User: The target is coenzyme PQQ synthesis protein D (PqqD) from Pseudonocardiaceae: MPGSGADPMVHPATVGETGDTKDEEPLPRRSVMMAITTAPGVTQRMLANGHLELTCRDTSRHIECEPVAAAMWIALKQHNGDIDRAAEVLSALWETDPEDTRYDLIALAGSLCSLGMAQED
The starting design is a 63-residue minibinder: MSDRYEFISAEIDDEEGYLYYTFRNKKTGKIVVLEFPLSNPNVADIIRDENGELSKPLKLRRQ

Folding the sequences together gives this model.
């Protein structure tokens, strides 16, 4: 049975190799995360020494942010809780690495969320 | 964070409508002034008193 078993079943896929080699996702998920906001029932009070006092009425917890943390929090509030935007502004004014500033803001926000002073919306 | 910047002063200026934080960059020695506009309600909310009005200006004066 010599056959006609020689099918031309070898077809290279159509040459679809175009310039579709994307590098990476252009929009990381972090850039579309919810904004950081002040938690309900939290009061904010700026002190004469530049510290920022946060008080949660529900837990009676008080914390006091040193001036660098206070300024970062205020910048975050100014930019509607957008960490990427606040980091861009702060790093330019402070002449620091934007990635370092971004991580500092993430750490601050995470800390305040853990203490019940802030939340992700 | 705080190990990179030395706090110098914080001021509220009702006339110009800004909250100012002044730092010194410890590496370069440069003075950096952050200006937060009180026209932004999220900023003004931070210094609002019990009646919902802006707090009195804080002034750090030399004697």
């Amino acid at each position: 049975m010599p056959g006609s078993g020689a099918d031309p079943m070898v077809h290279p896929a159509t040459v679809g190799e175009t310039g579709d080699t994307k590098d990476e996702e252009p929009l990381p998920r972090r850039s579309v995360m919810m904004a950081i906001t002040t938690a309900p029932g939290v009061t904010q009070r700026m002190l004469a020494n530049g510290h920022l006092e946060l008080t949660c009425r529900d837990t009676s917890r008080h914390i006091e942010c040193e001036p660098v943390a206070a300024a970062m929090w205020i910048a975050l509030k100014q930019h509607n809780g957008d960490i990427d935007r606040a980091a861009e502004v702060l790093s330019a004014l402070w002449e620091t690495d934007p990635e370092d500033t971004r991580y500092d803001l993430i750490a601050l926000a995470g800390s305040l969320c853990s203490l019940g002073m802030a939340q992700e919306d | 964070m705080s190990d990179r910047y030395e706090f110098i002063s914080a001021e509220i200026d009702d006339e110009e409508g800004y909250l100012y934080y002044t730092f010194r960059n410890k590496k370069t020695g440069k003075i950096v002034v952050l200006e937060f506009p009180l026209s932004n309600p999220n900023v003004a909310d931070i210094i609002r008193d019990e009646n919902g009005e802006l707090s009195k200006p804080l002034k750090l004066r030399r004697q």
Where do they meet?

Expert: The binder's strands lie against the target's helical residues, including A71, I74 and W94, and reach its strand residue M46. Every structure and binding effect described here is computed, not measured.

User: With that design as the template, what does binder substitution F36R do?

Expert: It is expected to reduce affinity sharply. F36, on the binder's third strand, rests against target A71, I74 and A75. Arginine leaves no reliable pose, plausibly because a charge suits this nonpolar patch poorly.

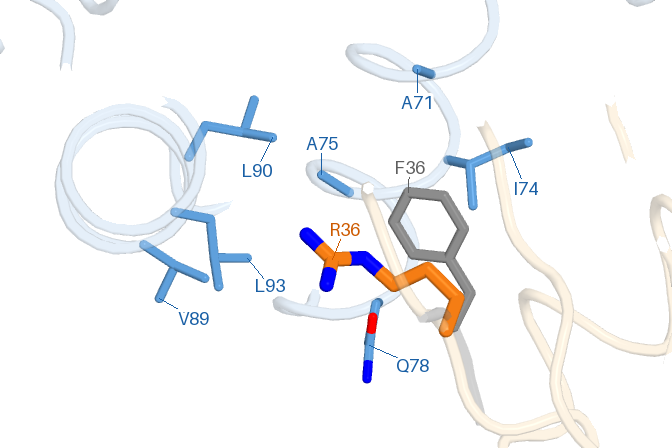
F36R, with the old side chain gray, the new one orange and target residues, including A71, I74 and A75, blue. Here and below, any dashes link polar atoms that lie close in one sampled model; the text follows the consensus of the predictions, so the two can differ.

User: And the uncharged F36Q?

Expert: A large loss of affinity is again predicted. Glutamine keeps target I74 but loses A71 and A75, suggesting that even a neutral polar group replaces the ring badly.

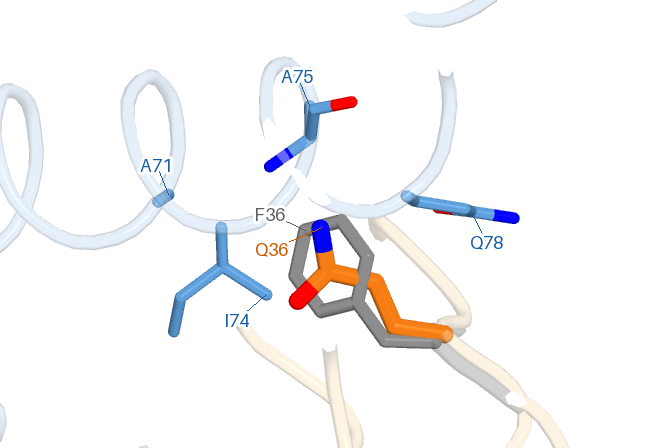
F36Q beside target A71, I74, A75 and Q78.

User: What about I46Q, I47F and L58F together?

Expert: This variant is expected to reduce affinity. In the binder's helix, Q46 trades target I74 for Q44, while F47 adds L52 and I74 to its M46 contact. Loop residue F58 spreads from target A48 to M46 and L47. Losing nonpolar I46 may outweigh these gains, but the effects cannot be separated.

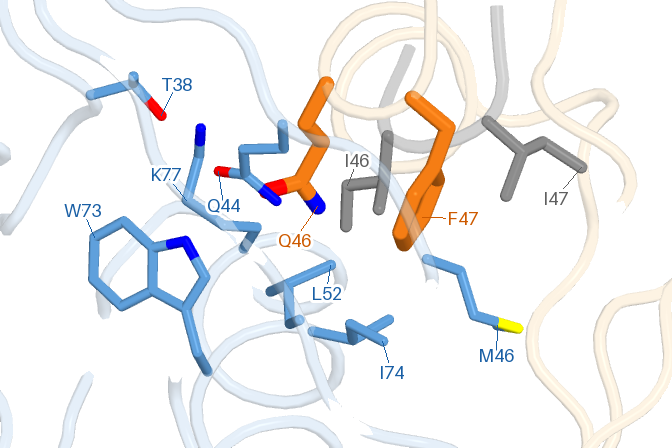
I46Q and I47F near target Q44, M46, L52 and I74.

User: How do M1P, Y21L and L60R fare?

Expert: Predicted affinity is about unchanged. On the second strand, Y21 spans target M46, G50, P67, A70, A71 and I74 and hydrogen-bonds to the G50 backbone; leucine keeps only M46 and A71. Binder P1 loses target M72 and merely grazes V68 and D104, while R60 loses a faint touch on A48. The contacts do not explain this tolerance.

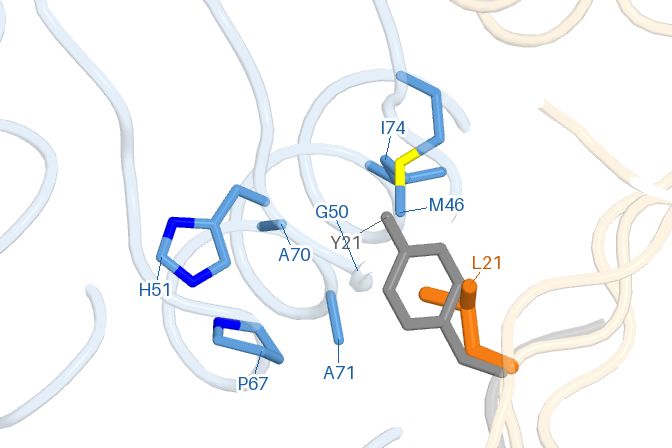
Y21L facing target M46, G50, P67 and A71.

User: And F36Y with I46L and L58M?

Expert: Affinity is expected to hold steady. Y36 preserves the ring's contacts and adds a hydrogen bond to the target's A71 backbone. Binder L46 retains target I74, exchanging K77 for Q44 and a backbone bond with M46, while M58 loosens from A48. Similar side chains seem acceptable here.

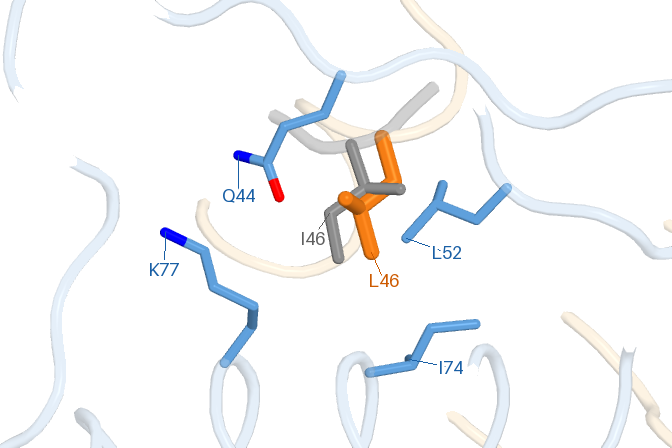
I46L among target Q44, L52, I74 and K77.

User: What follows from Y21T, L34M and N42D?

Expert: Together they are expected to reduce affinity. T21 reaches only target M46, M34 on the third strand shifts from target L93 to L90, and helical D42 loses the hydrogen bonds to target K77 and N80. Any of these could contribute.

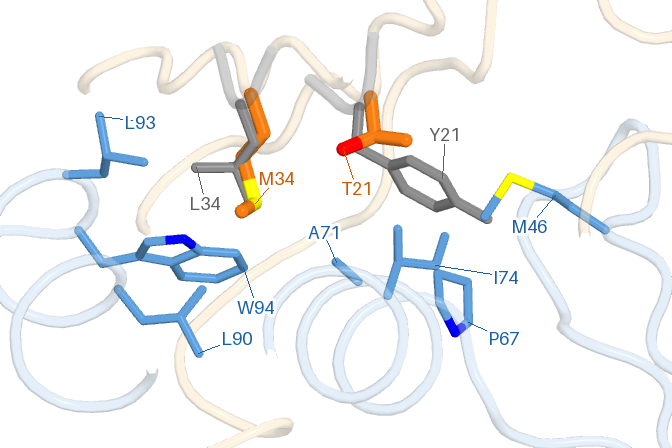
Y21T and L34M with target M46, A71, L90, L93 and W94.

User: What does F36M do alone?

Expert: Lower affinity is predicted. Methionine is nonpolar, yet holds only target I74, and binder Y21 slips off A70 and I74. The patch apparently rewards a ring's shape as well as its hydrophobicity.

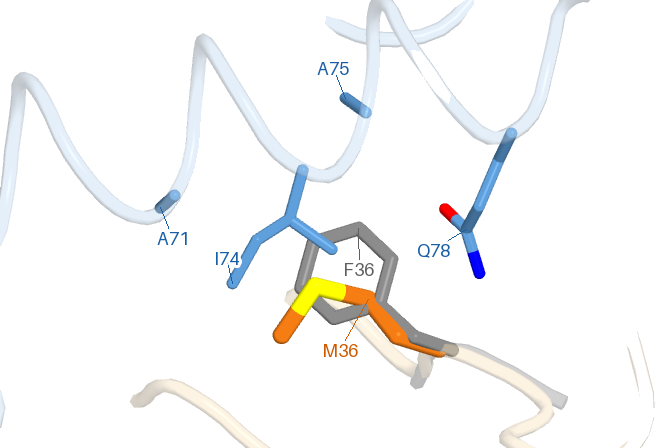
F36M against target A71, I74 and A75.

User: And D45L, in the binder's helix?

Expert: No real change in affinity is expected. Aspartate only brushes target Q44, whereas leucine meets M46 and I74. Binder L19 loses I74, however, so the gain may be offset.

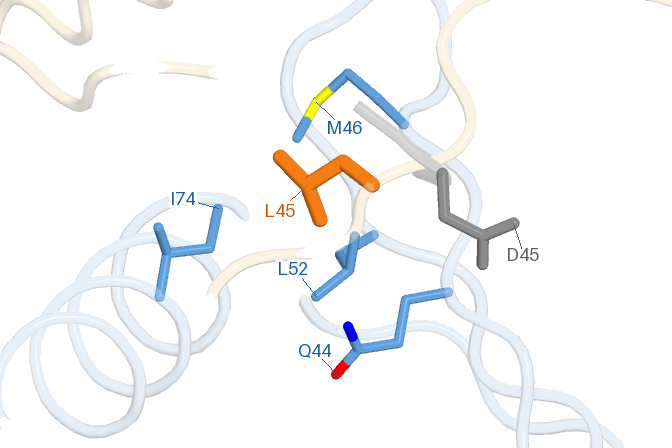
D45L near target Q44, M46 and I74, with the old binder laid onto the new pose.

User: What about Y21I, N40Q and D45Y?

Expert: This combination is expected to reduce affinity greatly. In the template, Y21 and loop residue N40 hydrogen-bond to the backbones of target G50 and Q78. The variant cannot be placed with confidence, so neither new contacts nor a single cause can be identified.

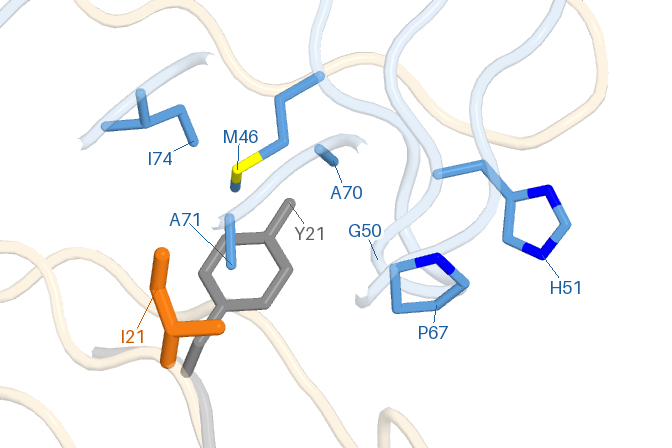
Y21I near target M46, G50 and P67, with the variant laid onto the template's pose.

User: How does I46Y compare?

Expert: Modelled affinity falls. Tyrosine keeps target I74 and gains Q44 and L52, but leaves K77, and binder N40 loses its bond to Q78. The ring may be too bulky to preserve the neighboring contacts.

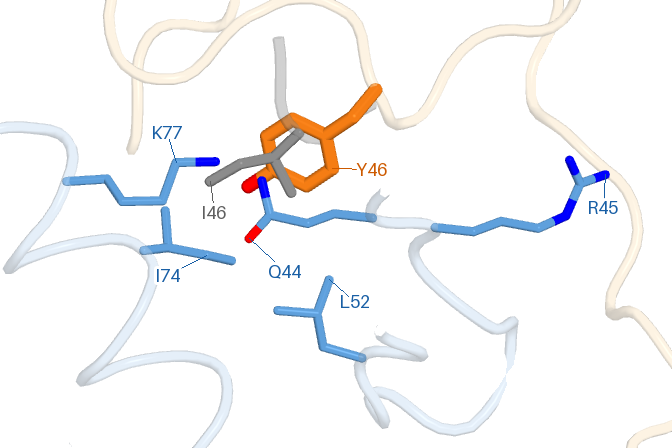
I46Y beside target Q44, L52, I74 and K77.

User: And I12V, F36V and L58F?

Expert: They are expected to reduce affinity. Binder V12, on the first strand, loses target M46, and F58 loses A48. V36 touches target I74 and Q78 but misses A71 and A75, which fits a preference for a ring without isolating it.

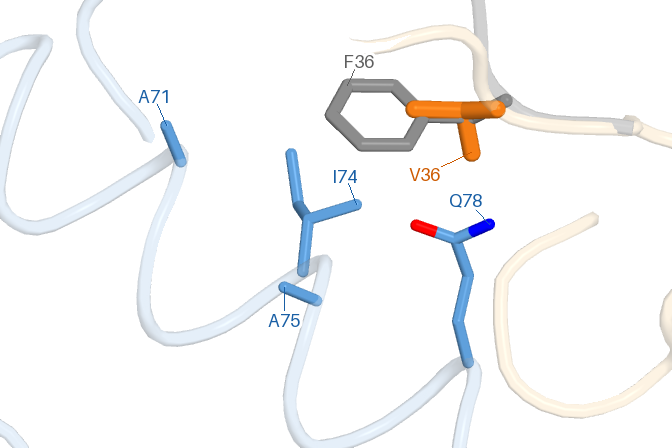
F36V with target A71, I74, A75 and Q78.

User: What does S2P do in the binder's opening loop?

Expert: It leaves predicted affinity much the same. Serine only skims target E66 and V68, and proline makes no lasting contact, so little seems at stake.

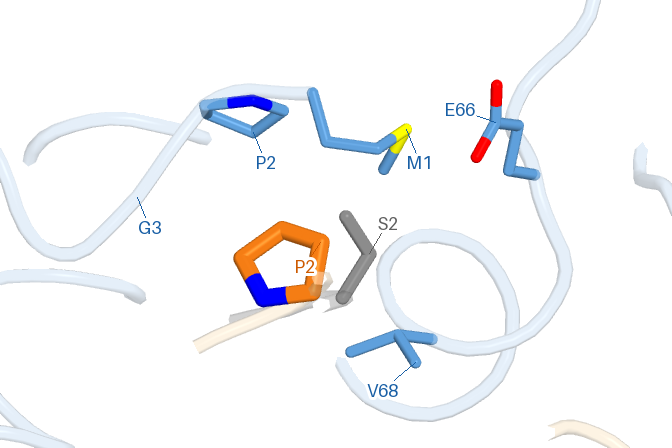
S2P near target E66 and V68.

User: And S2P combined with K59F and L60F?

Expert: Again, similar affinity is expected. Binder P2 grazes target V68, F59 gains a faint touch on A48, and F60 loses one. Neither loop ring finds a real seat, and the salt bridge from binder R4 to target D104 disappears without evident net cost.

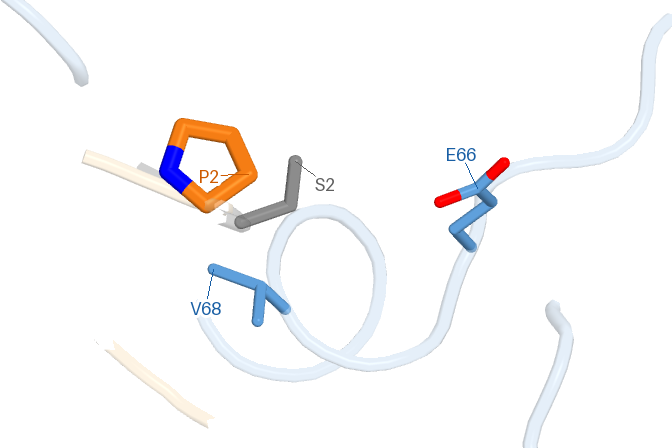
S2P in the combined variant, beside target E66 and V68.

User: What about S2E?

Expert: The predicted effect on affinity is neutral. Glutamate settles against target V68 but brings its negative charge near E66, so packing and repulsion may cancel.

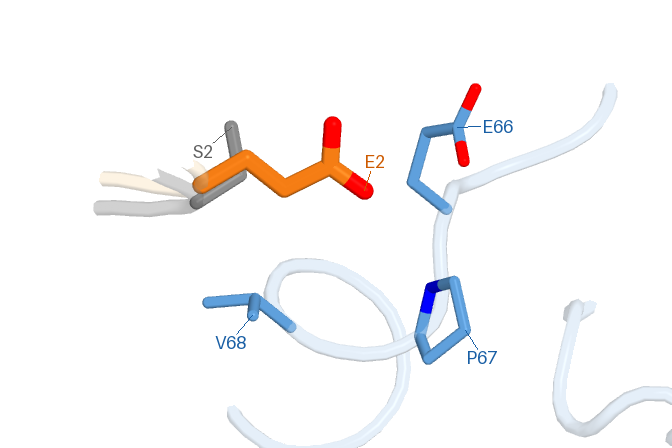
S2E alongside target E66, P67 and V68.

User: How does F36W fare?

Expert: Tryptophan is expected to reduce affinity. It keeps target A71 and I74 and hydrogen-bonds to Q78, but loses A75. Binder L19 and Y21 also lose I74 and A71 respectively, suggesting that the larger ring crowds its neighbors.

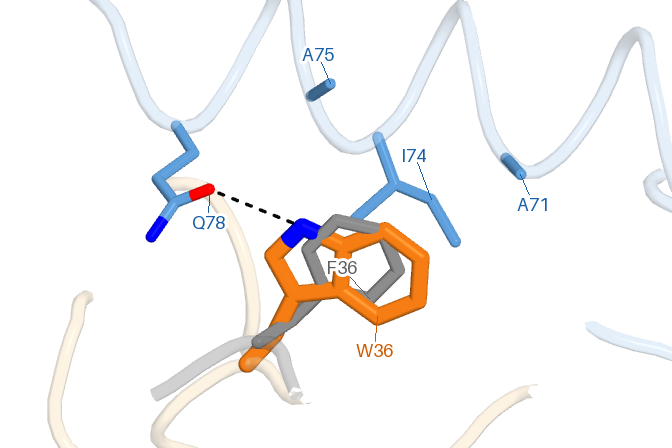
F36W facing target A71, I74, A75 and Q78.

User: And S2P, I12W and Y21L?

Expert: Computed affinity stays level, and the starting design remains the template. Binder P2 now rests on target V68, W12 retains M46, and L21 again keeps only M46 and A71. Leucine appears tolerable here, at least in these combinations.

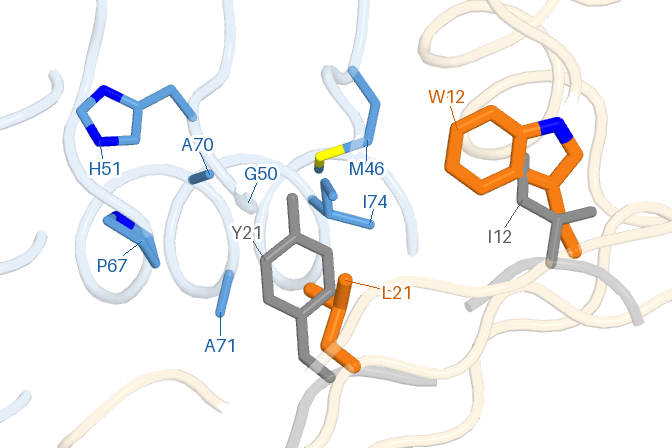
Y21L and I12W around target M46, G50 and A71.

User: What does Y5F do?

Expert: It is expected to enhance affinity, and this variant becomes the template. On the first strand, removing the hydroxyl sacrifices a hydrogen bond to the target's W94 backbone, but the ring stays against W94 and adds T96. Binder M1 leaves target M72 and gains T101 and a backbone hydrogen bond to D104, while R4 loses its salt bridge. Perhaps the hydroxyl's bond does not repay the cost of shedding water.

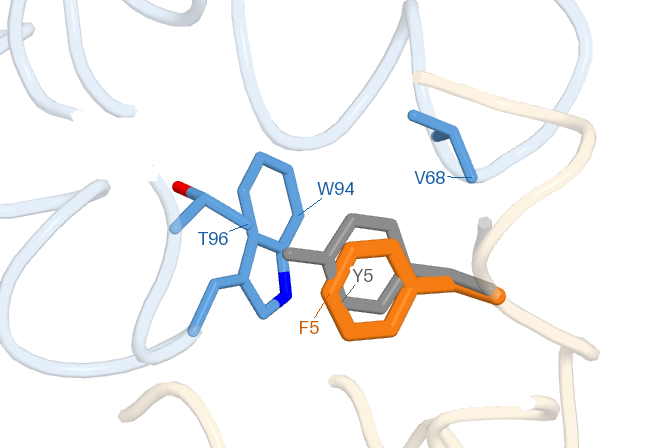
Y5F beside target V68, W94 and T96.

User: On that template, what about I12V, S55D and P57K?

Expert: These are expected to enhance affinity too, and all are carried forward. Binder V12 loses target M46. In the loop, D55 moves a faint contact from target M46 to R45, and K57 only brushes A48, where proline sat snugly. Elsewhere, binder M1 regains target M72, and I46 gains Q44 and a backbone hydrogen bond with M46. The benefit may therefore be indirect, and no single substitution can be credited.

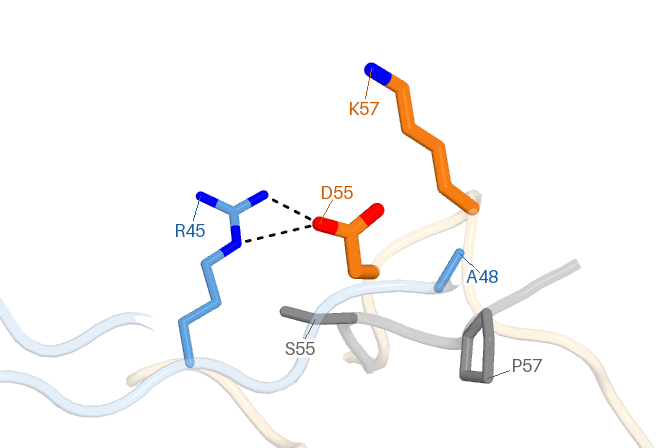
P57K and S55D near target R45 and A48, with the old binder laid onto the new pose.

User: Which design is best overall?

Expert: The one carrying Y5F, I12V, S55D and P57K: MSDRFEFISAEVDDEEGYLYYTFRNKKTGKIVVLEFPLSNPNVADIIRDENGELDKKLKLRRQ
Its interface is confidently modelled, and its predicted affinity is far above the starting design's.

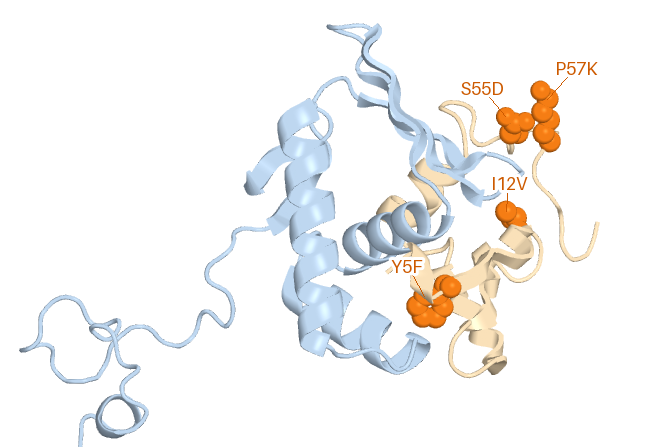
The final complex, with the target pale blue, the binder pale orange, and Y5F, I12V, S55D and P57K as orange spheres.

User: What does this target want from a binder?

Expert: The predictions favor a nonpolar face with well-sized rings. Binder position 36 suits phenylalanine, or apparently tyrosine, over target A71, I74 and A75. Position 5 prefers phenylalanine to tyrosine against target W94, which binder F23 and L34 also cover. Y21 bridges target M46 and the helix; variants with leucine there hold up, while those with threonine or isoleucine fare worse, though none isolates the position. Binder position 46 suits isoleucine or probably leucine, and N40 and N42 supply hydrogen bonds at the edge.

The predictions argue against charged, flexible or oversized side chains at 36 and tyrosine at 46. They show no gain from rings in the binder's C-terminal loop, and an extra contact is no guarantee of improvement when neighbors lose theirs.